# Reading a nanobody interface on BolA

A binder for this site has to satisfy two kinds of surface at once. One part is the side of a helix, where an aromatic ring and small nonpolar residues sit among polar ones. The other is a strand whose exposed backbone calls for hydrogen bonds. Grease alone suits only the first, and polarity alone only the second.

The target is the cell division protein BolA from Gammaproteobacteria, possibly one domain of it. Every claim about binding below rests on computed structure predictions, not on measurements.

Target sequence: MITAEDIQQRLESGIEGAQAMVRLDGNKCLVAVASAAFEGLRSVKKQQLVYACLNELIASGELHAVSMHTYTPSEWESQKKLGIPGF

The binder is a nanobody, numbered sequentially along the chain shown.

Starting nanobody: QVQLVESGGGSVQAGGSLRLSCAASGKTDNIILMGWFRQAPGKEREGVAALNVGDGGTYYADSVKGRFTVSLDNAKNTVYLQMNSLKPEDTALYYCAALLAFEEDEHGGTMELYWGQGTQVTVSA

Structure prediction before any mutation:
């Protein structure tokens, strides 16, 4: 059985310098990830970086859905003042 | 929306082979992974094999490595599962699956698995 901590560790290990917040409900998760690796990337490329960290969990069926919010470090600091969606 | 239609299931004796096919239709541009899951009676649905549409990378469950091969015909949006050296424990309802990616805004998106109706594979001892 996967945990939110397992997902967080995969994200923070797989994306350089990443900070992640994770909420897990059964086989569906919500993640918020901040990293400088997102700088200058289009939305789909940022999603692909997150997917790459979780692909085994999706392929195995442990996760069926992932909702994500991806931020550069400056966006993260600004968004934290407004509240991270879903957290 | 995407529609997934499986075919190729059936009954076979242990040691035999079957080839499953799954055609995807509808809005397929957002598919990032296609693959196969299975569910045996009294068990959880489990991933069997999958293929990343973009880079061709594959995943196989340990229980099927060396026996099953997943492949994709991009022109037909059709994923296949070649199942060789079948065992009774491979008996299950096999589902085609596609992982679709949706953008919501500049920061947000969702990836979600969509499923076919399933095709039965039965392997007799």
């Amino acid at each position: 059985m996967i945990t939110a901590e397992d997902i967080q560790q995969r994200l923070e290990s797989g994306i350089e310098g990443a900070q992640a917040m994770v909420r897990l409900d059964g086989n569906k998760c919500l993640v918020a990830v901040a990293s400088a690796a997102f700088e200058g990337l289009r939305s789909v490329k940022k999603q692909q970086l997150v997917y790459a960290c979780l692909n085994e969990l999706i392929a195995s069926g442990e996760l069926h859905a992932v909702s994500m919010h991806t931020y550069t470090p400056s966006e993260w600091e600004s968004q934290k003042k407004l509240g991270i969606p879903g957290f | 929306q995407v529609q997934l239609v499986e075919s190729g299931g059936g009954s076979v004796q242990a040691g035999g082979s079957l080839r499953l096919s799954c055609a995807a239709s509808g809005k397929t541009d957002n598919i990032i992974l296609m693959g196969w899951f299975r569910q045996a009676p009294g068990k959880e649905r489990e991933g069997v094999a999958a293929l990343n549409v973009g880079d061709g990378g594959t995943y196989y469950a340990d229980s099927v490595k060396g026996r099953f091969t997943v492949s994709l015909d991009n022109a037909k949006n059709t994923v296949y599962l070649q199942m060789n050296s079948l065992k009774p424990e491979d008996t299950a309802l096999y589902y085609c699956a596609a992982l679709l990616a949706f953008e919501e805004d500049e920061h947000g998106g969702t990836m979600e698995l969509y499923w076919g109706q399933g095709t039965q594979v039965t392997v007799s001892a």

In the starting model, the binder's I32 and L33 (CDR1) and L99 (CDR3) lie against the target's Y51, on the helix. Y59 (CDR2) covers the target's A59 and S60. Further along CDR3, H107, G109, M111 and L113 make backbone hydrogen bonds with the target's T70, M68, V66 and H64, so the loop runs beside the strand like an extra one. Each mutant below is compared with the incumbent, the best design so far.

## The helix face and the tip of CDR3

The first mutant carries L99->Y. Flag on L99->Y: possible affinity loss, by prediction. The incumbent's L99 rests on the target's Y51 and I58. Y99 keeps I58 and adds a hydrogen bond to its backbone, but gives up Y51. One likely reason is that the new polar contact doesn't repay the lost nonpolar one.

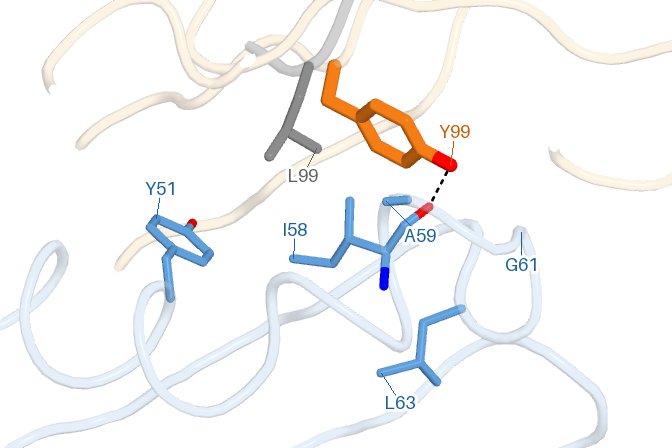
L99->Y in close-up, with the old side chain gray, the new one orange and the target's Y51, I58, A59, G61 and L63 blue. These views use one predicted model apiece and draw its polar contacts as dashes; the discussion ignores those that don't recur across predictions.

The next mutant combines L33->Y, L99->M, F102->D and D105->N. Together they are predicted to weaken binding to the target severely. Y33 reaches the target's Y51, I58 and A59, and M99 keeps both of L99's contacts. The backbones of D102 and N105 gain hydrogen bonds to Q47 and S43. Against this, E103 loses its hydrogen bond to the backbone of V44, and H107 loses its side-chain bond to the backbone of T70. Those losses may contribute, but four mutations arrive together and none can be blamed singly.

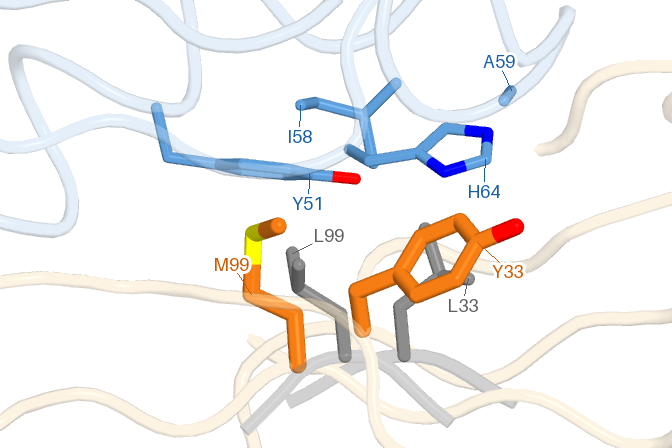
L33->Y and L99->M in close-up, near the target's Y51, I58, A59 and H64.

Now L33->I, Y59->I, G108->N and G109->H are tried together. For this variant, binding to the target probably deteriorates, again by a large margin. I33 still touches the target's Y51, while I59 trades A59 and S60 for N55. N108 bonds to H69, and H109 reaches S43, Q47, M68 and T70 while keeping its backbone pairing with M68. The contacts gained don't explain so large a drop; the loss of the aromatic ring at 59 is one candidate among several.

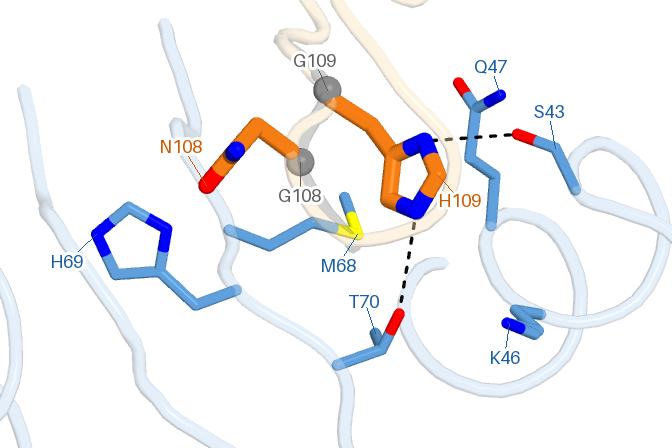
G108->N and G109->H in close-up, near the target's S43, K46, Q47, M68, H69 and T70.

D105->N is then tested alone. Flag on D105->N: possible no-op for predicted affinity. D105 sits at the edge of the interface, only just within reach of the target's S43. In the mutant, the backbone of N105 gains a hydrogen bond to S43. The side chain loses its negative charge, which probably matters little where it does so little work. The incumbent stays.

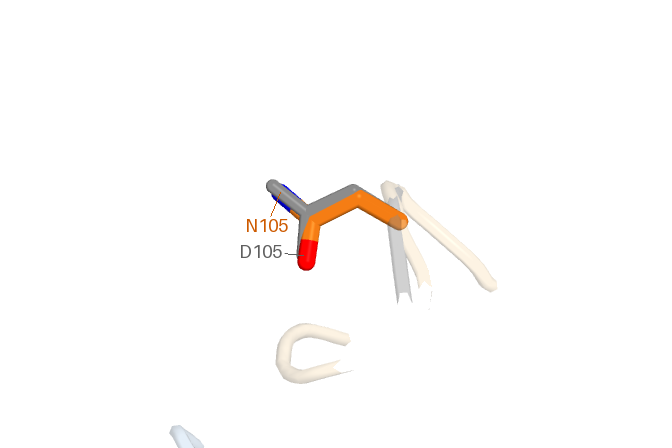
D105->N in close-up, where no target residue is close enough to be drawn.

## The CDR3 stretch along the strand

M111->W is a single mutation in the middle of the strand-like stretch. The models expect it to weaken binding to the target. M111 touches the target's Q47, Y51 and M68 and pairs with V66 through its backbone. W111 keeps all of that and adds V50, L54, I58 and a hydrogen bond to Q47. The contacts alone would suggest a gain, so they don't explain the result; a cost of fitting so bulky a side chain is possible.

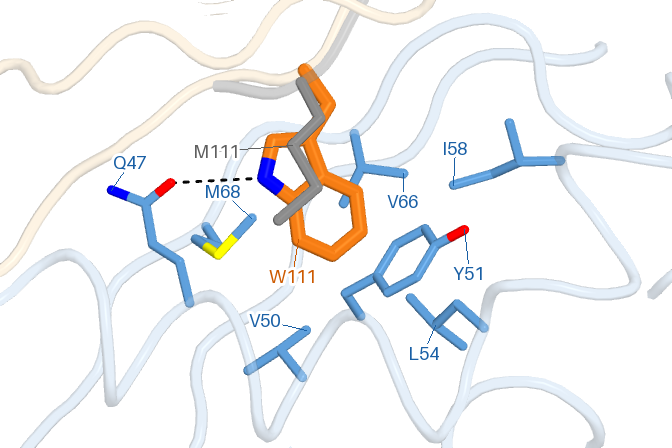
M111->W in close-up, near the target's Q47, V50, Y51, L54, I58, V66 and M68.

Another mutant joins A101->S, E103->V, H107->S and M111->L. For this variant, predicted binding to the target probably persists unchanged. S101 gains a hydrogen bond to the target's Q47. V103 swaps E103's bond to the V44 backbone for contact with S43. S107 keeps the backbone bonds to T70 but loses H107's side-chain bond there and its contact with E75. L111 still covers Y51 and M68, without Q47. Gains and losses may simply offset one another. The incumbent remains the starting design.

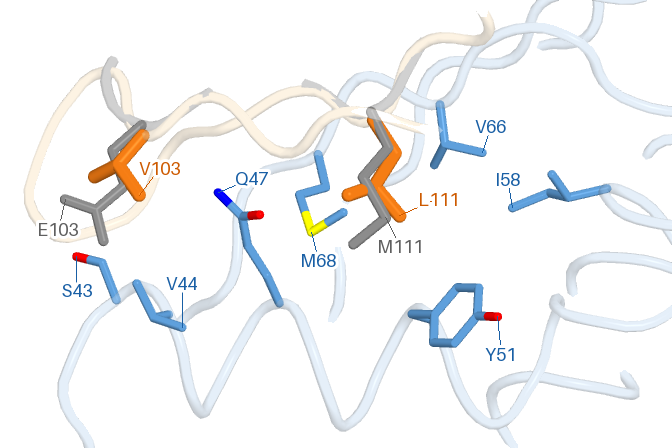
E103->V and M111->L in close-up, near the target's S43, V44, Q47, Y51, I58, V66 and M68.

L99->P, G108->M, G109->S and T110->L come next as a set. Flag on the set: possible affinity loss, predicted to be large. P99 keeps the target's I58 but not Y51. M108 lies on H69, L110 on S67, and S109 adds Q47 and a hydrogen bond to Y51. Meanwhile E103 loses its bond to V44, and the backbone of E106 loses its bond to K46. Proline restricts a backbone and glycine frees one, so changing both kinds of position may disturb the loop, though the set can't show which change matters.

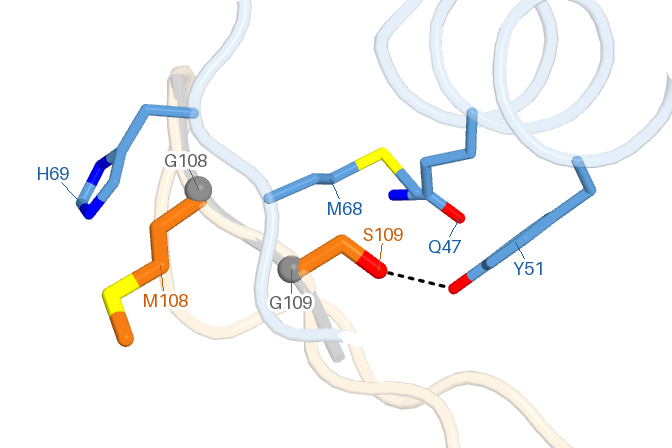
G108->M and G109->S in close-up, near the target's Q47, Y51, M68 and H69.

The following mutant has I32->F, Y59->I, G108->L and G109->F. As a group, they are predicted to weaken binding to the target. F32 spreads from Y51 onto Q47 and Q48, I59 exchanges S60 for E56, and L108 and F109 make broad new contacts along the strand and helix. Three hydrogen bonds disappear: from E103 to V44, from E106 to K46 and one from H107 to T70. Added nonpolar surface may not make up for them. No single mutation can be held responsible.

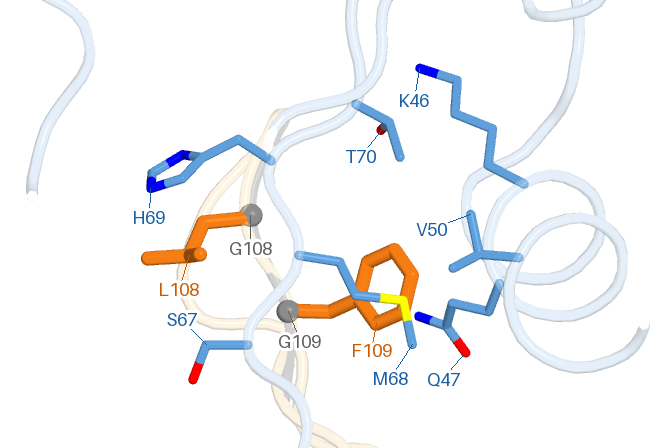
G108->L and G109->F in close-up, near the target's K46, Q47, V50, S67, M68, H69 and T70.

## CDR1 and CDR2 over the helix

I32->F now appears on its own, in the starting background. For the I32->F variant, predicted binding to the target probably improves. I32 touches only the target's Y51; F32 also reaches V44, Q47 and Q48. Nearby, N52 (CDR2) gains a hydrogen bond to Y51, while E103 again loses its bond to V44. A larger, aromatic side chain plausibly suits this broad stretch of helix beside a tyrosine. F32 is carried forward, and this design becomes the incumbent.

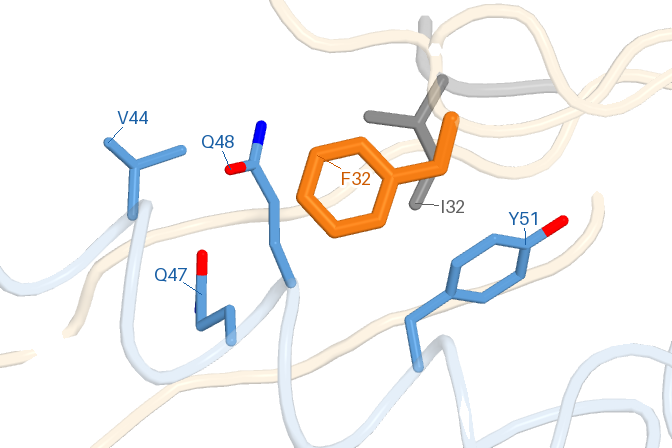
I32->F in close-up, near the target's V44, Q47, Q48 and Y51.

On that background, E106->D is tried. Flag on E106->D: possible no-op for predicted affinity. E106 bonds through its backbone to the target's K46, while its side chain sits near the like-charged E75. D106 keeps the backbone bond and the negative charge on a shorter side chain, which probably explains why little changes. One backbone bond from H107 to T70 is lost without visible penalty. The incumbent keeps E106.

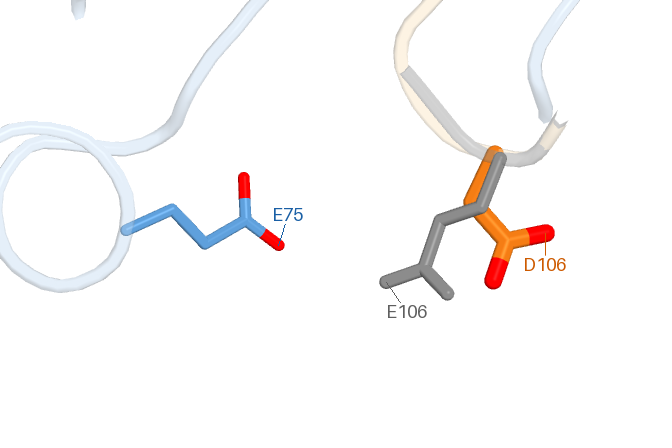
E106->D in close-up, near the target's E75.

Y59->Q tests the CDR2 tyrosine alone. It is expected to weaken binding to the target. Y59 covers the target's A59 and S60. Q59 stays on A59 but moves from S60 to E56, and N52 loses its contacts with Y51. The flexible, polar glutamine likely covers this small-residue patch less well than an aromatic ring does. Y59 stays.

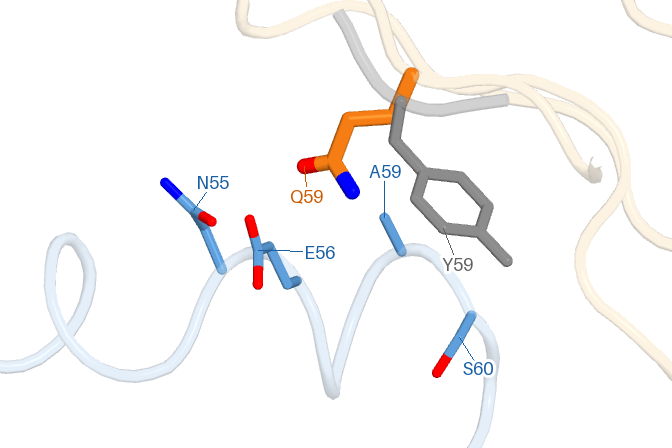
Y59->Q in close-up, near the target's N55, E56, A59 and S60.

The next mutant pairs L33->Q with N52->S. For this pair, predicted binding to the target probably improves. L33 touches the target's Y51 and A59; Q33 keeps both and adds hydrogen bonds to Y51 and the backbone of N55. S52 retains N52's bond to Y51. The extra bonds from Q33 offer a plausible reason, since glutamine is polar yet long enough to keep the old contacts. Still, the two mutations aren't separated. Both enter the new incumbent.

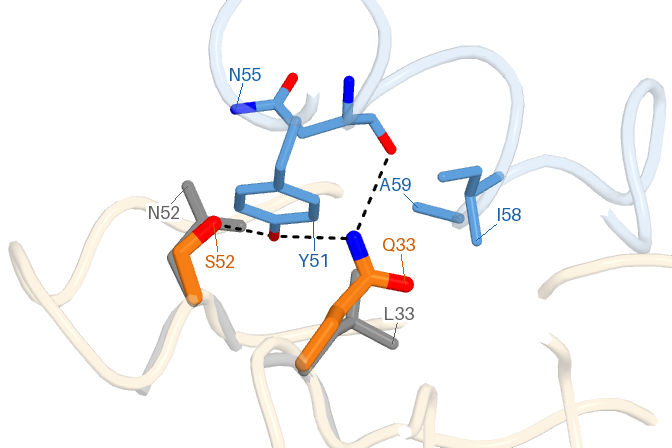
L33->Q and N52->S in close-up, near the target's Y51, N55, I58 and A59.

## CDR1, CDR2 and CDR3 together

F32->Y, Q33->D, E103->L and L113->F are now combined. Flag on the combination: possible affinity loss, predicted to be large. Y32 gains a hydrogen bond to the target's Q48 but leaves Q47 and Y51. D33 loses every contact Q33 made, and L103 no longer rests on S43. F113 touches more of the target than L113 did, adding Y51, A65 and V66. The short, charged D33 may be part of the trouble, but the mutations can't be told apart.

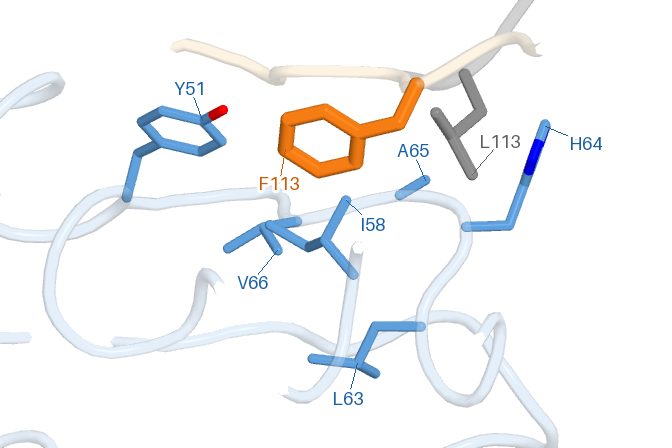
L113->F in close-up, near the target's Y51, I58, L63, H64, A65 and V66.

Four CDR3 mutations follow: E103->D, H107->N, G108->S and M111->L. Together they are predicted to strengthen binding to the target. E103 only lies against the target's S43, whereas D103 bonds to both S43 and Q47. N107 keeps a backbone bond to T70, its bond to E75 and its contact with Y71, and its side chain bonds to the T70 backbone. S108 gains a bond to H69, and L111 reproduces M111's contacts. Small polar side chains may suit this polar rim, though credit stays shared. All four are carried forward into the new incumbent.

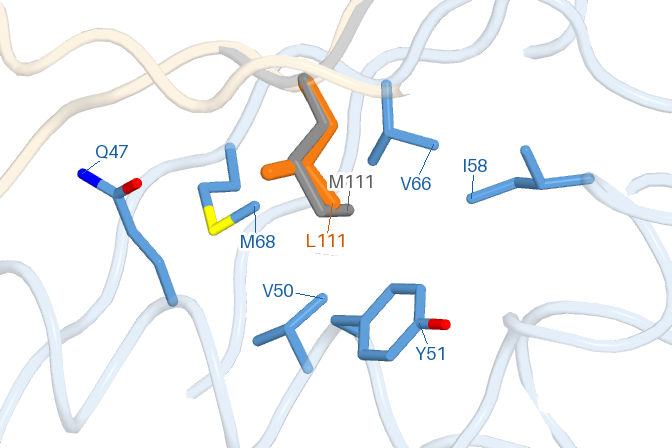
M111->L in close-up, near the target's Q47, V50, Y51, I58, V66 and M68.

Y59->D returns to CDR2 alone. For the Y59->D variant, predicted binding to the target probably deteriorates, and by a large margin. Y59's contacts with the target's A59 and S60 vanish, and D59 finds no replacement. F32 also loses V44 and Q47, and Q33 its bond to N55. A small, charged side chain is likely a poor substitute for a broad aromatic one here.

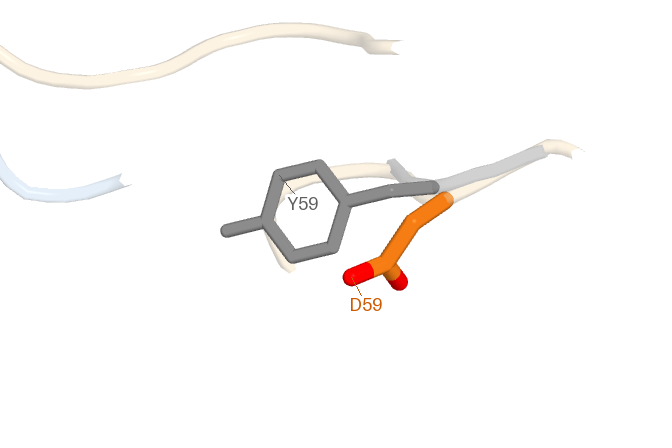
Y59->D in close-up, with the old binder laid onto the new pose and no target residue close enough to be drawn.

The last mutant unites S52->L, F102->L, D103->S and L111->F. Flag on the four together: possible affinity loss, predicted to be large. L52 gives up S52's contact and hydrogen bond with the target's Y51 for contact with N55. S103 keeps the bonds to S43 and Q47, and F111 adds Q47 to L111's contacts. Q33 loses its bond to N55. Replacing polar S52 with a nonpolar side chain may contribute, but the set doesn't isolate it.

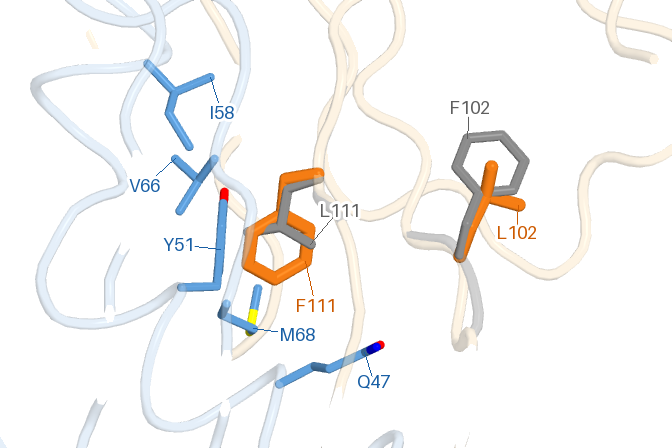
F102->L and L111->F in close-up, near the target's Q47, Y51, I58, V66 and M68.

The overall best is therefore the design with F32, Q33, S52, D103, N107, S108 and L111, predicted to bind far better than the start.

Final nanobody: QVQLVESGGGSVQAGGSLRLSCAASGKTDNIFQMGWFRQAPGKEREGVAALSVGDGGTYYADSVKGRFTVSLDNAKNTVYLQMNSLKPEDTALYYCAALLAFDEDENSGTLELYWGQGTQVTVSA

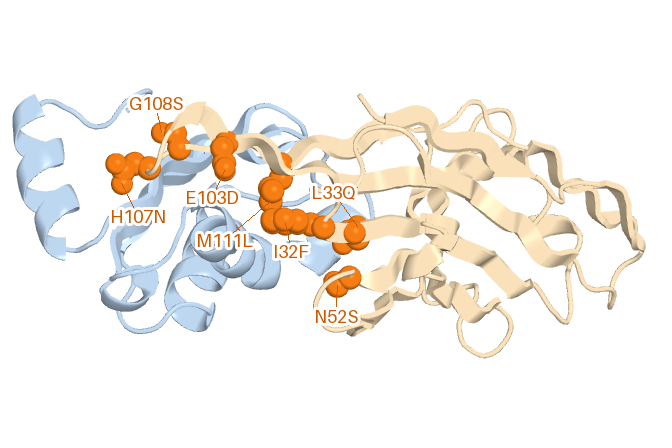
The whole final complex, with the target pale blue, the binder pale orange and the side chains that differ from the start as orange spheres.

## What this target wants from a binder

Over the helix, the predictions favor a broad aromatic side chain at binder position 32, where phenylalanine alone improves on isoleucine against the target's V44, Q47, Q48 and Y51. Position 59 wants to stay tyrosine over A59 and S60: glutamine and aspartate each do worse alone, and isoleucine appears only in losing sets. Position 99 favors leucine, which meets Y51 and I58; tyrosine alone is worse.

At 33, a long polar side chain that also keeps nonpolar contact looks favorable, and at 52 a small polar one does, but these two gains arrive together. Aspartate at 33 and leucine at 52 occur only in sets that lose badly.

Along the strand, backbone pairing at 107, 109, 111 and 113 carries much of the interface, yet it persists in several losing mutants, so it isn't sufficient. Position 111 favors a medium-sized nonpolar side chain; tryptophan alone is worse despite more contacts. Glycine at 109 is safest on this evidence, since every replacement sits in a losing set. Small polar side chains at 103, 107 and 108 are favored as a group with L111, not individually proven. Positions 105 and 106 tolerate the conservative changes tried.

What to avoid, then, is losing the aromatic cover at 59, or adding bulk merely because it touches more of the target.